Nanobody mutations against the FolC bifunctional protein

Target, FolC from Blattabacterium sp.: MVNKQLKKESYEKLHLVLGFVREKKVDKLLKHFPVESFYYFCQPNIDRKYSIYDLIILINKLFKNRDRINFYPSVIKAFLYAKSKASKNDLILISGSTFVVSEILLYYKNFFLTFE

Starting nanobody (VHH): QVQLQESGGGLVQAGGSLRLSCAASGTIYKDDFTGWYRQAPGKERELVAGISISGTTTYADSVKGRFTISRDNAKNTVYLQMNSLKPEDTAVYYCAVIRVGGGPGGGSYYYWGQGTQVTVSS

Both chains are numbered sequentially, without an antibody numbering scheme. The starting binder covers a helical face of the target (Ile52, Tyr53, Ile56, Ile57, Asn60) and reaches a strand (Asn70, Phe71, Tyr72), with Arg66, Pro73 and Tyr81 nearby. Every structure here is predicted, and every effect comes from comparing modelled interfaces, not from measurement. Each trial mutates the incumbent, the best design so far, and is compared with it.

Trial 1. Gly107Phe replaces a CDR3 glycine that only grazes target Asn70, Phe71 and Tyr72. What it does to predicted binding is weaken it greatly. The variant has no reliable docking, perhaps because there is no room for a ring beside the target strand, or because the loop needs glycine's flexibility.

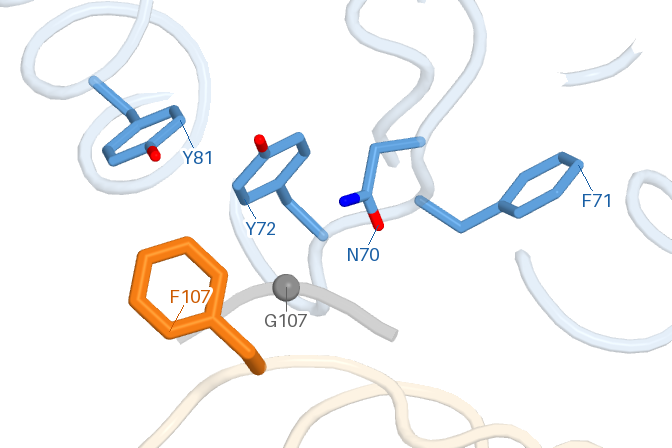
Gly107Phe laid onto the incumbent's pose near target Asn70, Phe71, Tyr72 and Tyr81, with the old residue gray, the new one orange and target residues blue. These views use one predicted model apiece and draw its polar contacts as dashes; a bond that most other predictions lack is treated as absent in the text.

Trial 2. Gly107Glu puts an acid at the same lightly touching position. The binder bearing it underperforms the incumbent in the model. Again the placement is uncertain. Since an aromatic and a charged residue both lose, the likely problem is having a sizeable side chain here at all, and Gly107 stays.

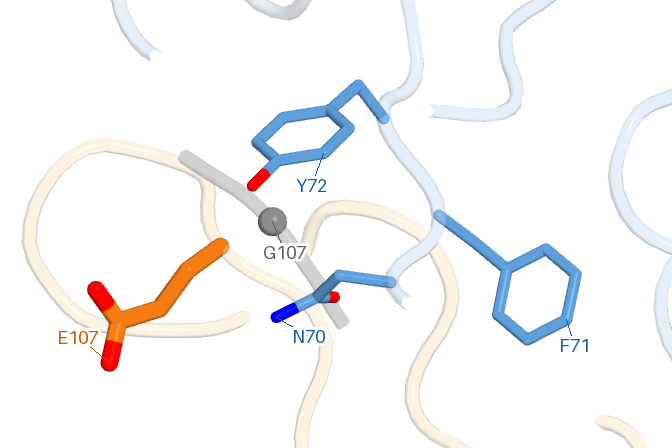
Gly107Glu laid onto the incumbent's pose beside target Asn70, Phe71 and Tyr72.

Trial 3. Gly50Lys changes a CDR2 residue that has no stable contact with the target. The computed result is a large loss in affinity, and no dependable complex forms in the model. Position 50 lies among the binder residues that meet the target helix, so a long, charged side chain may crowd that surface.

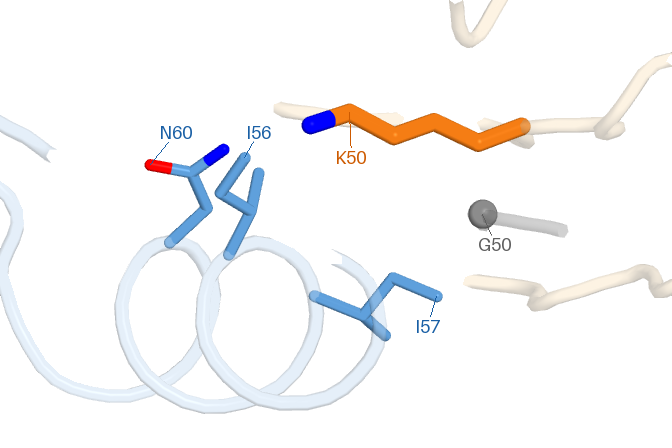
Gly50Lys with target Ile56, Ile57 and Asn60.

Trial 4. Gly107's neighborhood in CDR3 changes next with Pro104Lys, which removes a proline resting against target Tyr81. Its predicted effect is to weaken binding. The lysine finds no lasting partner and the binder shifts. Binder Ile98, Val100 and Gly101 gain contact with target Phe71, but binder Val100 leaves target Tyr53, and the backbone of binder Ser108 loses its hydrogen bonds to target Asn70 and Phe71. Proline probably helps hold the loop in shape, and it is kept.

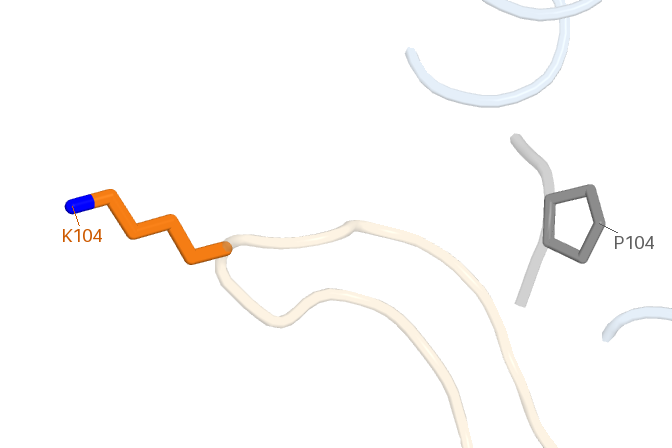
Pro104Lys, with the old binder laid onto the new pose and no target residue close enough to draw.

Trial 5. Gly102Asp adds an acid at a CDR3 position with no consistent target contact. The binder bearing it is predicted to outperform the incumbent. The aspartate makes no steady contact either, although binder Tyr37 now packs against target Arg66 and binder Val100 against target Phe71. The benefit may be indirect, through loop shape or attraction to a lysine-rich target, but the contacts do not settle this. Gly102Asp is carried forward.

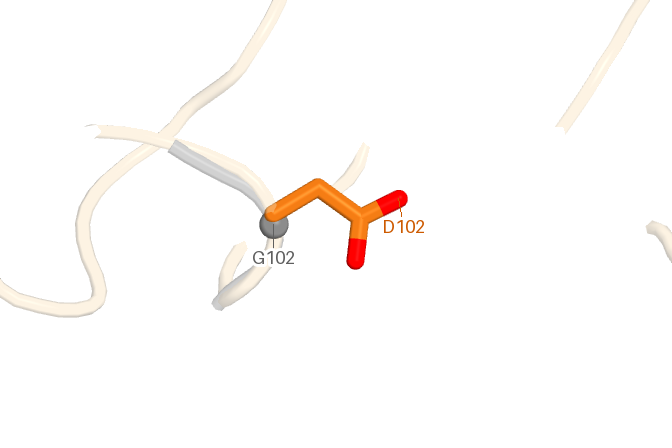
Gly102Asp, with no target residue close enough to draw.

Trial 6. Ser52Thr, Thr58Ala and Val100Leu come together. In CDR2, Ser52 has no regular partner and Thr58 touches target Ile57, while Val100 in CDR3 sits on target Phe71, Tyr72 and Pro73. Against the target, this variant shows a large gain in computed affinity.

The binder settles into a new position, where its Thr52 meets target Tyr53, its Ala58 fits against target Tyr53, Asp54 and Ile57, and its Leu100 spans target Ile52, Tyr53, Phe71 and Pro73. Binder Phe33 also reaches target Tyr53, and binder Asp31 gains a backbone hydrogen bond to that tyrosine and packing on target Pro73. Binder Lys64 moves away from the like charge of target Lys61, while the contacts of binder Tyr37 with target Arg66 and binder Pro104 with target Tyr81 lapse. Closer enclosure of target Tyr53 plausibly explains the gain, though no single mutation can be credited. All three are carried forward.

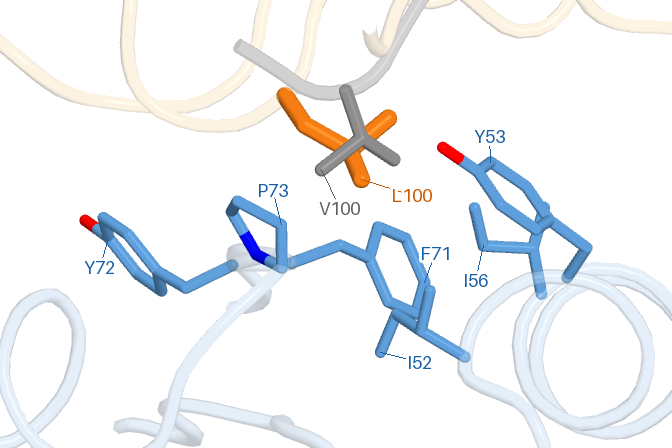
Val100Leu among target Ile52, Tyr53, Ile56, Phe71, Tyr72 and Pro73.

Trial 7. Ala58Gln, Gly106Ala and Ser108Asp are combined. Ala58 lies against target Tyr53, Asp54 and Ile57, the backbone of Gly106 hydrogen-bonds to target Tyr72, and Ser108 bonds to target Asn70 and Phe71. What the set does to modelled binding is weaken it sharply.

Binder Gln58 gains a hydrogen bond to target Asp54 but leaves Tyr53. Binder Ala106 loses the bond to target Tyr72, and binder Asp108 keeps the one to target Phe71 but only packs on Asn70. Binder Asp31, Thr56 and Leu100 also shed contacts. The new polar bond apparently cannot pay for the looser fit, and the blame cannot be apportioned.

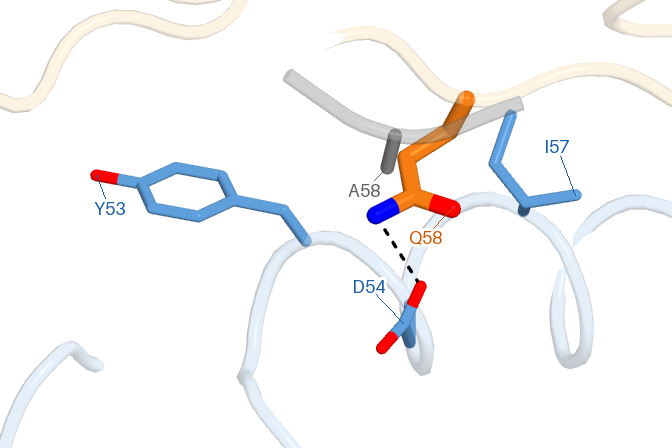
Ala58Gln beside target Tyr53, Asp54 and Ile57.

Trial 8. Phe33Lys replaces the CDR1 ring that packs on target Tyr53, Ile56 and Ile57. In the prediction, the binder bearing it falls far below the incumbent and has no trustworthy pose. A flexible, charged chain is probably a poor substitute for a flat ring on this hydrophobic patch.

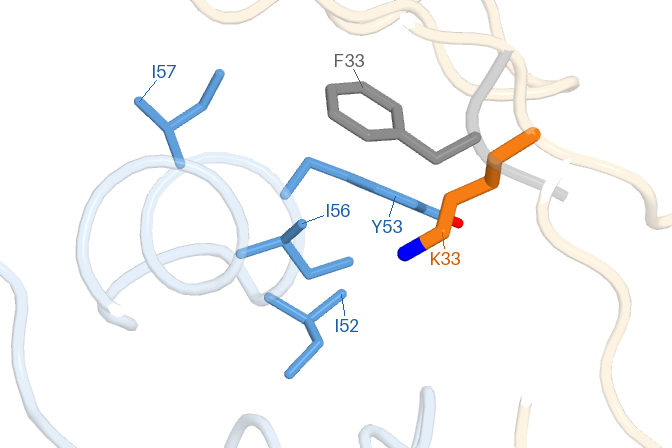
Phe33Lys laid onto the incumbent's pose near target Ile52, Tyr53, Ile56 and Ile57.

Trial 9. Leu100Phe enlarges the CDR3 side chain lodged among target Ile52, Tyr53, Phe71 and Pro73. The computed result is a loss in affinity. The ring keeps those partners and adds target Ile56, but the backbone bonds from binder Gly101 to target Phe71 and from binder Gly106 to target Tyr72 disappear, as does the packing of binder Asp31 on target Pro73. The extra bulk seems to lever the loop off the strand, so Leu100 stays.

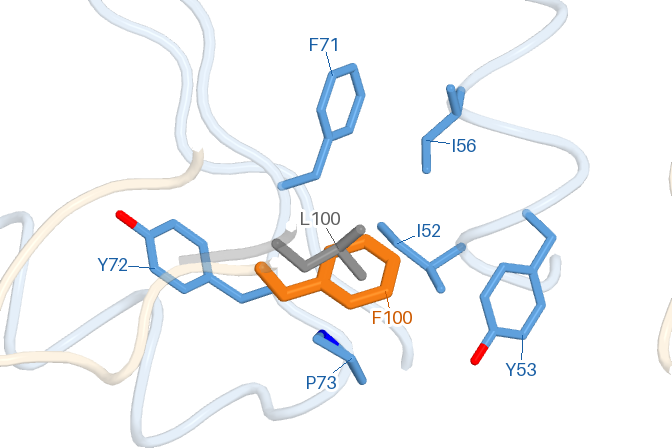
Leu100Phe among target Ile52, Tyr53, Ile56, Phe71, Tyr72 and Pro73.

Trial 10. Tyr59Phe in CDR2 accompanies Gly101Phe and Gly105Val in CDR3. Tyr59 and Gly105 merely brush target Ile57 and Tyr81, respectively, whereas Gly101 pairs backbone to backbone with target Phe71. Together they are predicted to weaken binding greatly. None of the new side chains makes more than glancing contact, and binder positions 101 and 106 lose their backbone bonds to the target strand. Replacing the glycines may distort the loop, although the mutations are not tested separately.

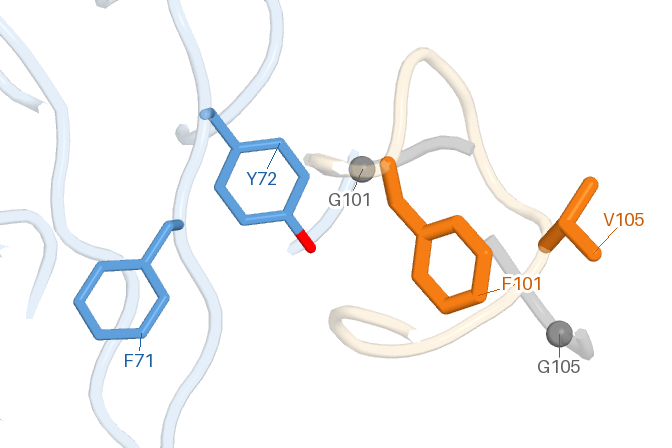
Gly101Phe and Gly105Val near target Phe71 and Tyr72.

Trial 11. Leu100Glu, Gly107Asn and Ser108Met alter three CDR3 residues. Leu100 fills the hydrophobic space between the target's helix and strand, Gly107 skims target Asn70, Tyr72 and Tyr81, and Ser108 bonds to target Asn70 and Phe71. The modelled binder bearing them underperforms the incumbent by a wide margin and cannot be placed with confidence. Burying an acid, losing a hydroxyl and replacing the already sensitive Gly107 could each contribute.

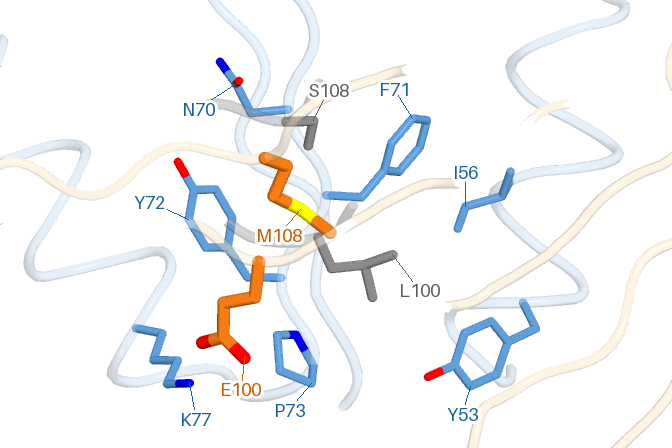
Ser108Met and Leu100Glu laid onto the incumbent's pose near target Tyr53, Ile56, Asn70, Phe71, Tyr72 and Pro73.

Trial 12. Leu100Ala, Gly105Arg and Tyr110Gln change the well-packed leucine and two peripheral CDR3 residues, with Gly105 near target Tyr81 and Tyr110 lightly touching target Asn60, Arg66 and Phe71. This variant shows a large loss in predicted affinity, and its docking is unresolved. Alanine would leave the leucine's space mostly empty, but the other two mutations may matter as well.

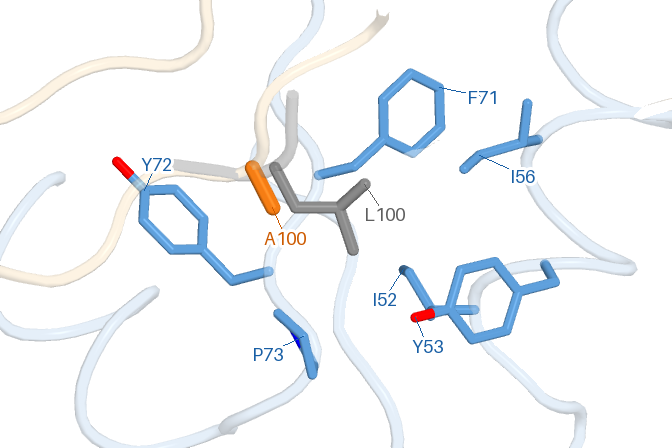
Leu100Ala with target Ile52, Tyr53, Ile56, Phe71, Tyr72 and Pro73.

Trial 13. Phe33Trp puts a larger aromatic in place of the CDR1 ring on target Tyr53, Ile56 and Ile57. What it does to computed binding is weaken it. Tryptophan keeps target Tyr53 and Ile56 but loses Ile57. Binder Asp31 also parts from target Pro73, binder Leu100 from target Ile52, and binder Gly106 from its bond to target Tyr72. The indole appears too large to fit without disturbing its neighbors.

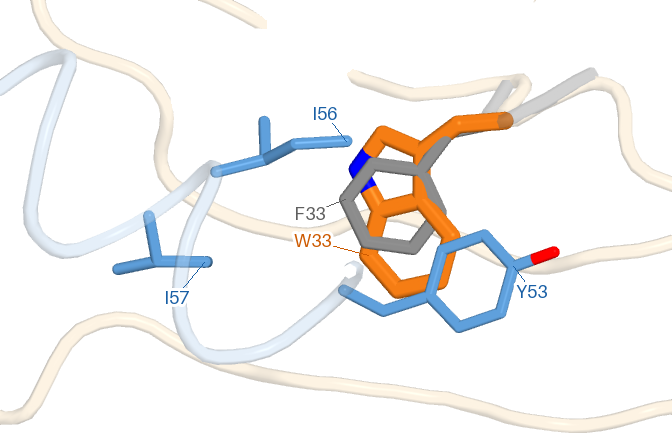
Phe33Trp against target Tyr53, Ile56 and Ile57.

Trial 14. Ser108Thr adds a methyl group to the CDR3 residue that hydrogen-bonds through its backbone to target Asn70 and through its hydroxyl to the backbone of target Phe71. The binder bearing it outperforms the incumbent in the model. Threonine preserves these bonds and also packs against target Asn70. Its branched side chain likely fills a little space and may favor an extended backbone alongside the strand. Ser108Thr is carried forward.

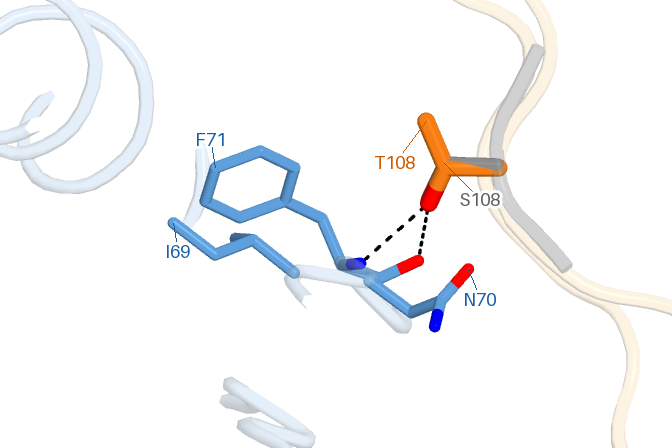
Ser108Thr beside target Ile69, Asn70 and Phe71.

Trial 15. Asp31Val and Phe33Asn in CDR1 join Asp102Trp in CDR3. Asp31 makes a backbone bond to target Tyr53 and packs on Pro73, Phe33 covers the target's helical patch, and Asp102 lies at the fringe of target Tyr72 and Lys77. The predicted result is a large loss in affinity, with no convincing bound arrangement. Losing the ring fits the earlier results at position 33, though the other mutations could add to the cost.

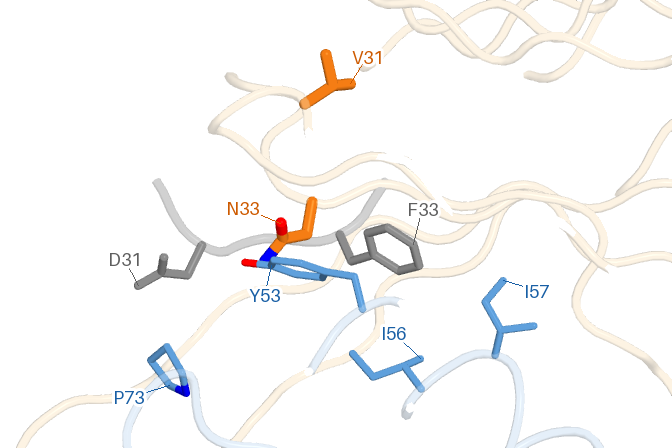
Phe33Asn and Asp31Val laid onto the incumbent's pose near target Tyr53, Ile56, Ile57 and Pro73.

Trial 16. Phe33Thr substitutes a small, branched residue for the ring on target Tyr53, Ile56 and Ile57. It is predicted to weaken binding greatly. Of those partners, threonine reaches only Ile57, and the binder slides. Binder Asp31 now packs on target Tyr53, binder Thr52 on target Ile57 and binder Thr56 on target Asp54. However, binder Asp31 loses its backbone bond to target Tyr53 and its contact with Pro73, and binder Tyr37 loses its bond to target Asn60. Threonine is probably too small to hold the binder in register.

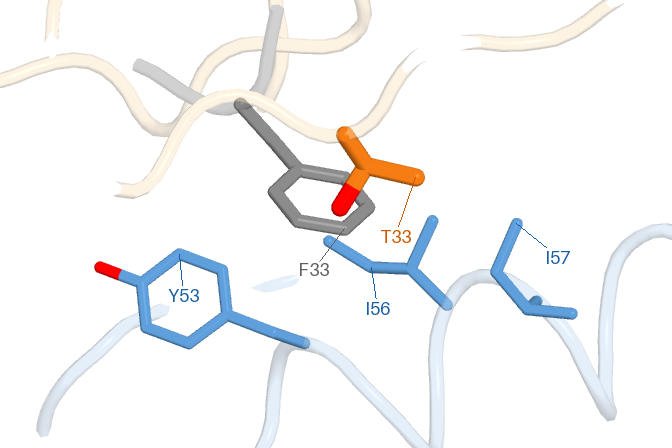
Phe33Thr with target Tyr53, Ile56 and Ile57.

The best design is that of trial 14, which carries Ser52Thr, Thr58Ala, Val100Leu, Gly102Asp and Ser108Thr. It is predicted to bind far better than the start, and its interface is modelled with confidence.

Final sequence: QVQLQESGGGLVQAGGSLRLSCAASGTIYKDDFTGWYRQAPGKERELVAGITISGTTAYADSVKGRFTISRDNAKNTVYLQMNSLKPEDTAVYYCAVIRLGDGPGGGTYYYWGQGTQVTVSS

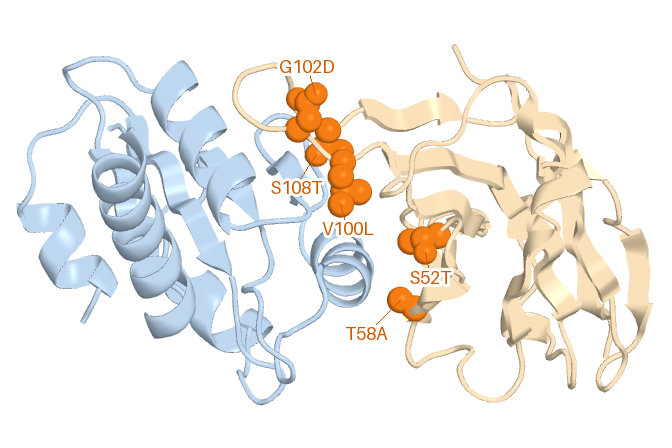
The final complex, with the target pale blue, the binder pale orange and the side chains that differ from the start shown as orange spheres.

On the target's helical face, the predictions favor close, mostly hydrophobic packing around Tyr53, Ile56 and Ile57. Binder position 33 does best with phenylalanine, ahead of larger, smaller or charged replacements. Leucine at 100 bridges to target Phe71 and Pro73, where an aromatic ring seems too bulky. Compact Thr52 and Ala58 are favored as a set with that leucine. Binder Asp31, Leu47 and Thr56 complete the surface, and binder Tyr37 hydrogen-bonds to target Asn60.

Along the target strand, the predictions favor a CDR3 whose backbone can approach Asn70, Phe71 and Tyr72. That means keeping glycine at binder positions 101, 106 and 107, a small hydroxyl side chain at 108, preferably threonine, and proline at 104, which ends up against target Leu80. Aspartate is preferred to glycine at 102, for reasons the contacts leave open. The changes to avoid are charge on the hydrophobic patch, long side chains at binder Gly50 or Gly107, and added bulk that gains a local contact at the expense of backbone hydrogen bonds to the strand.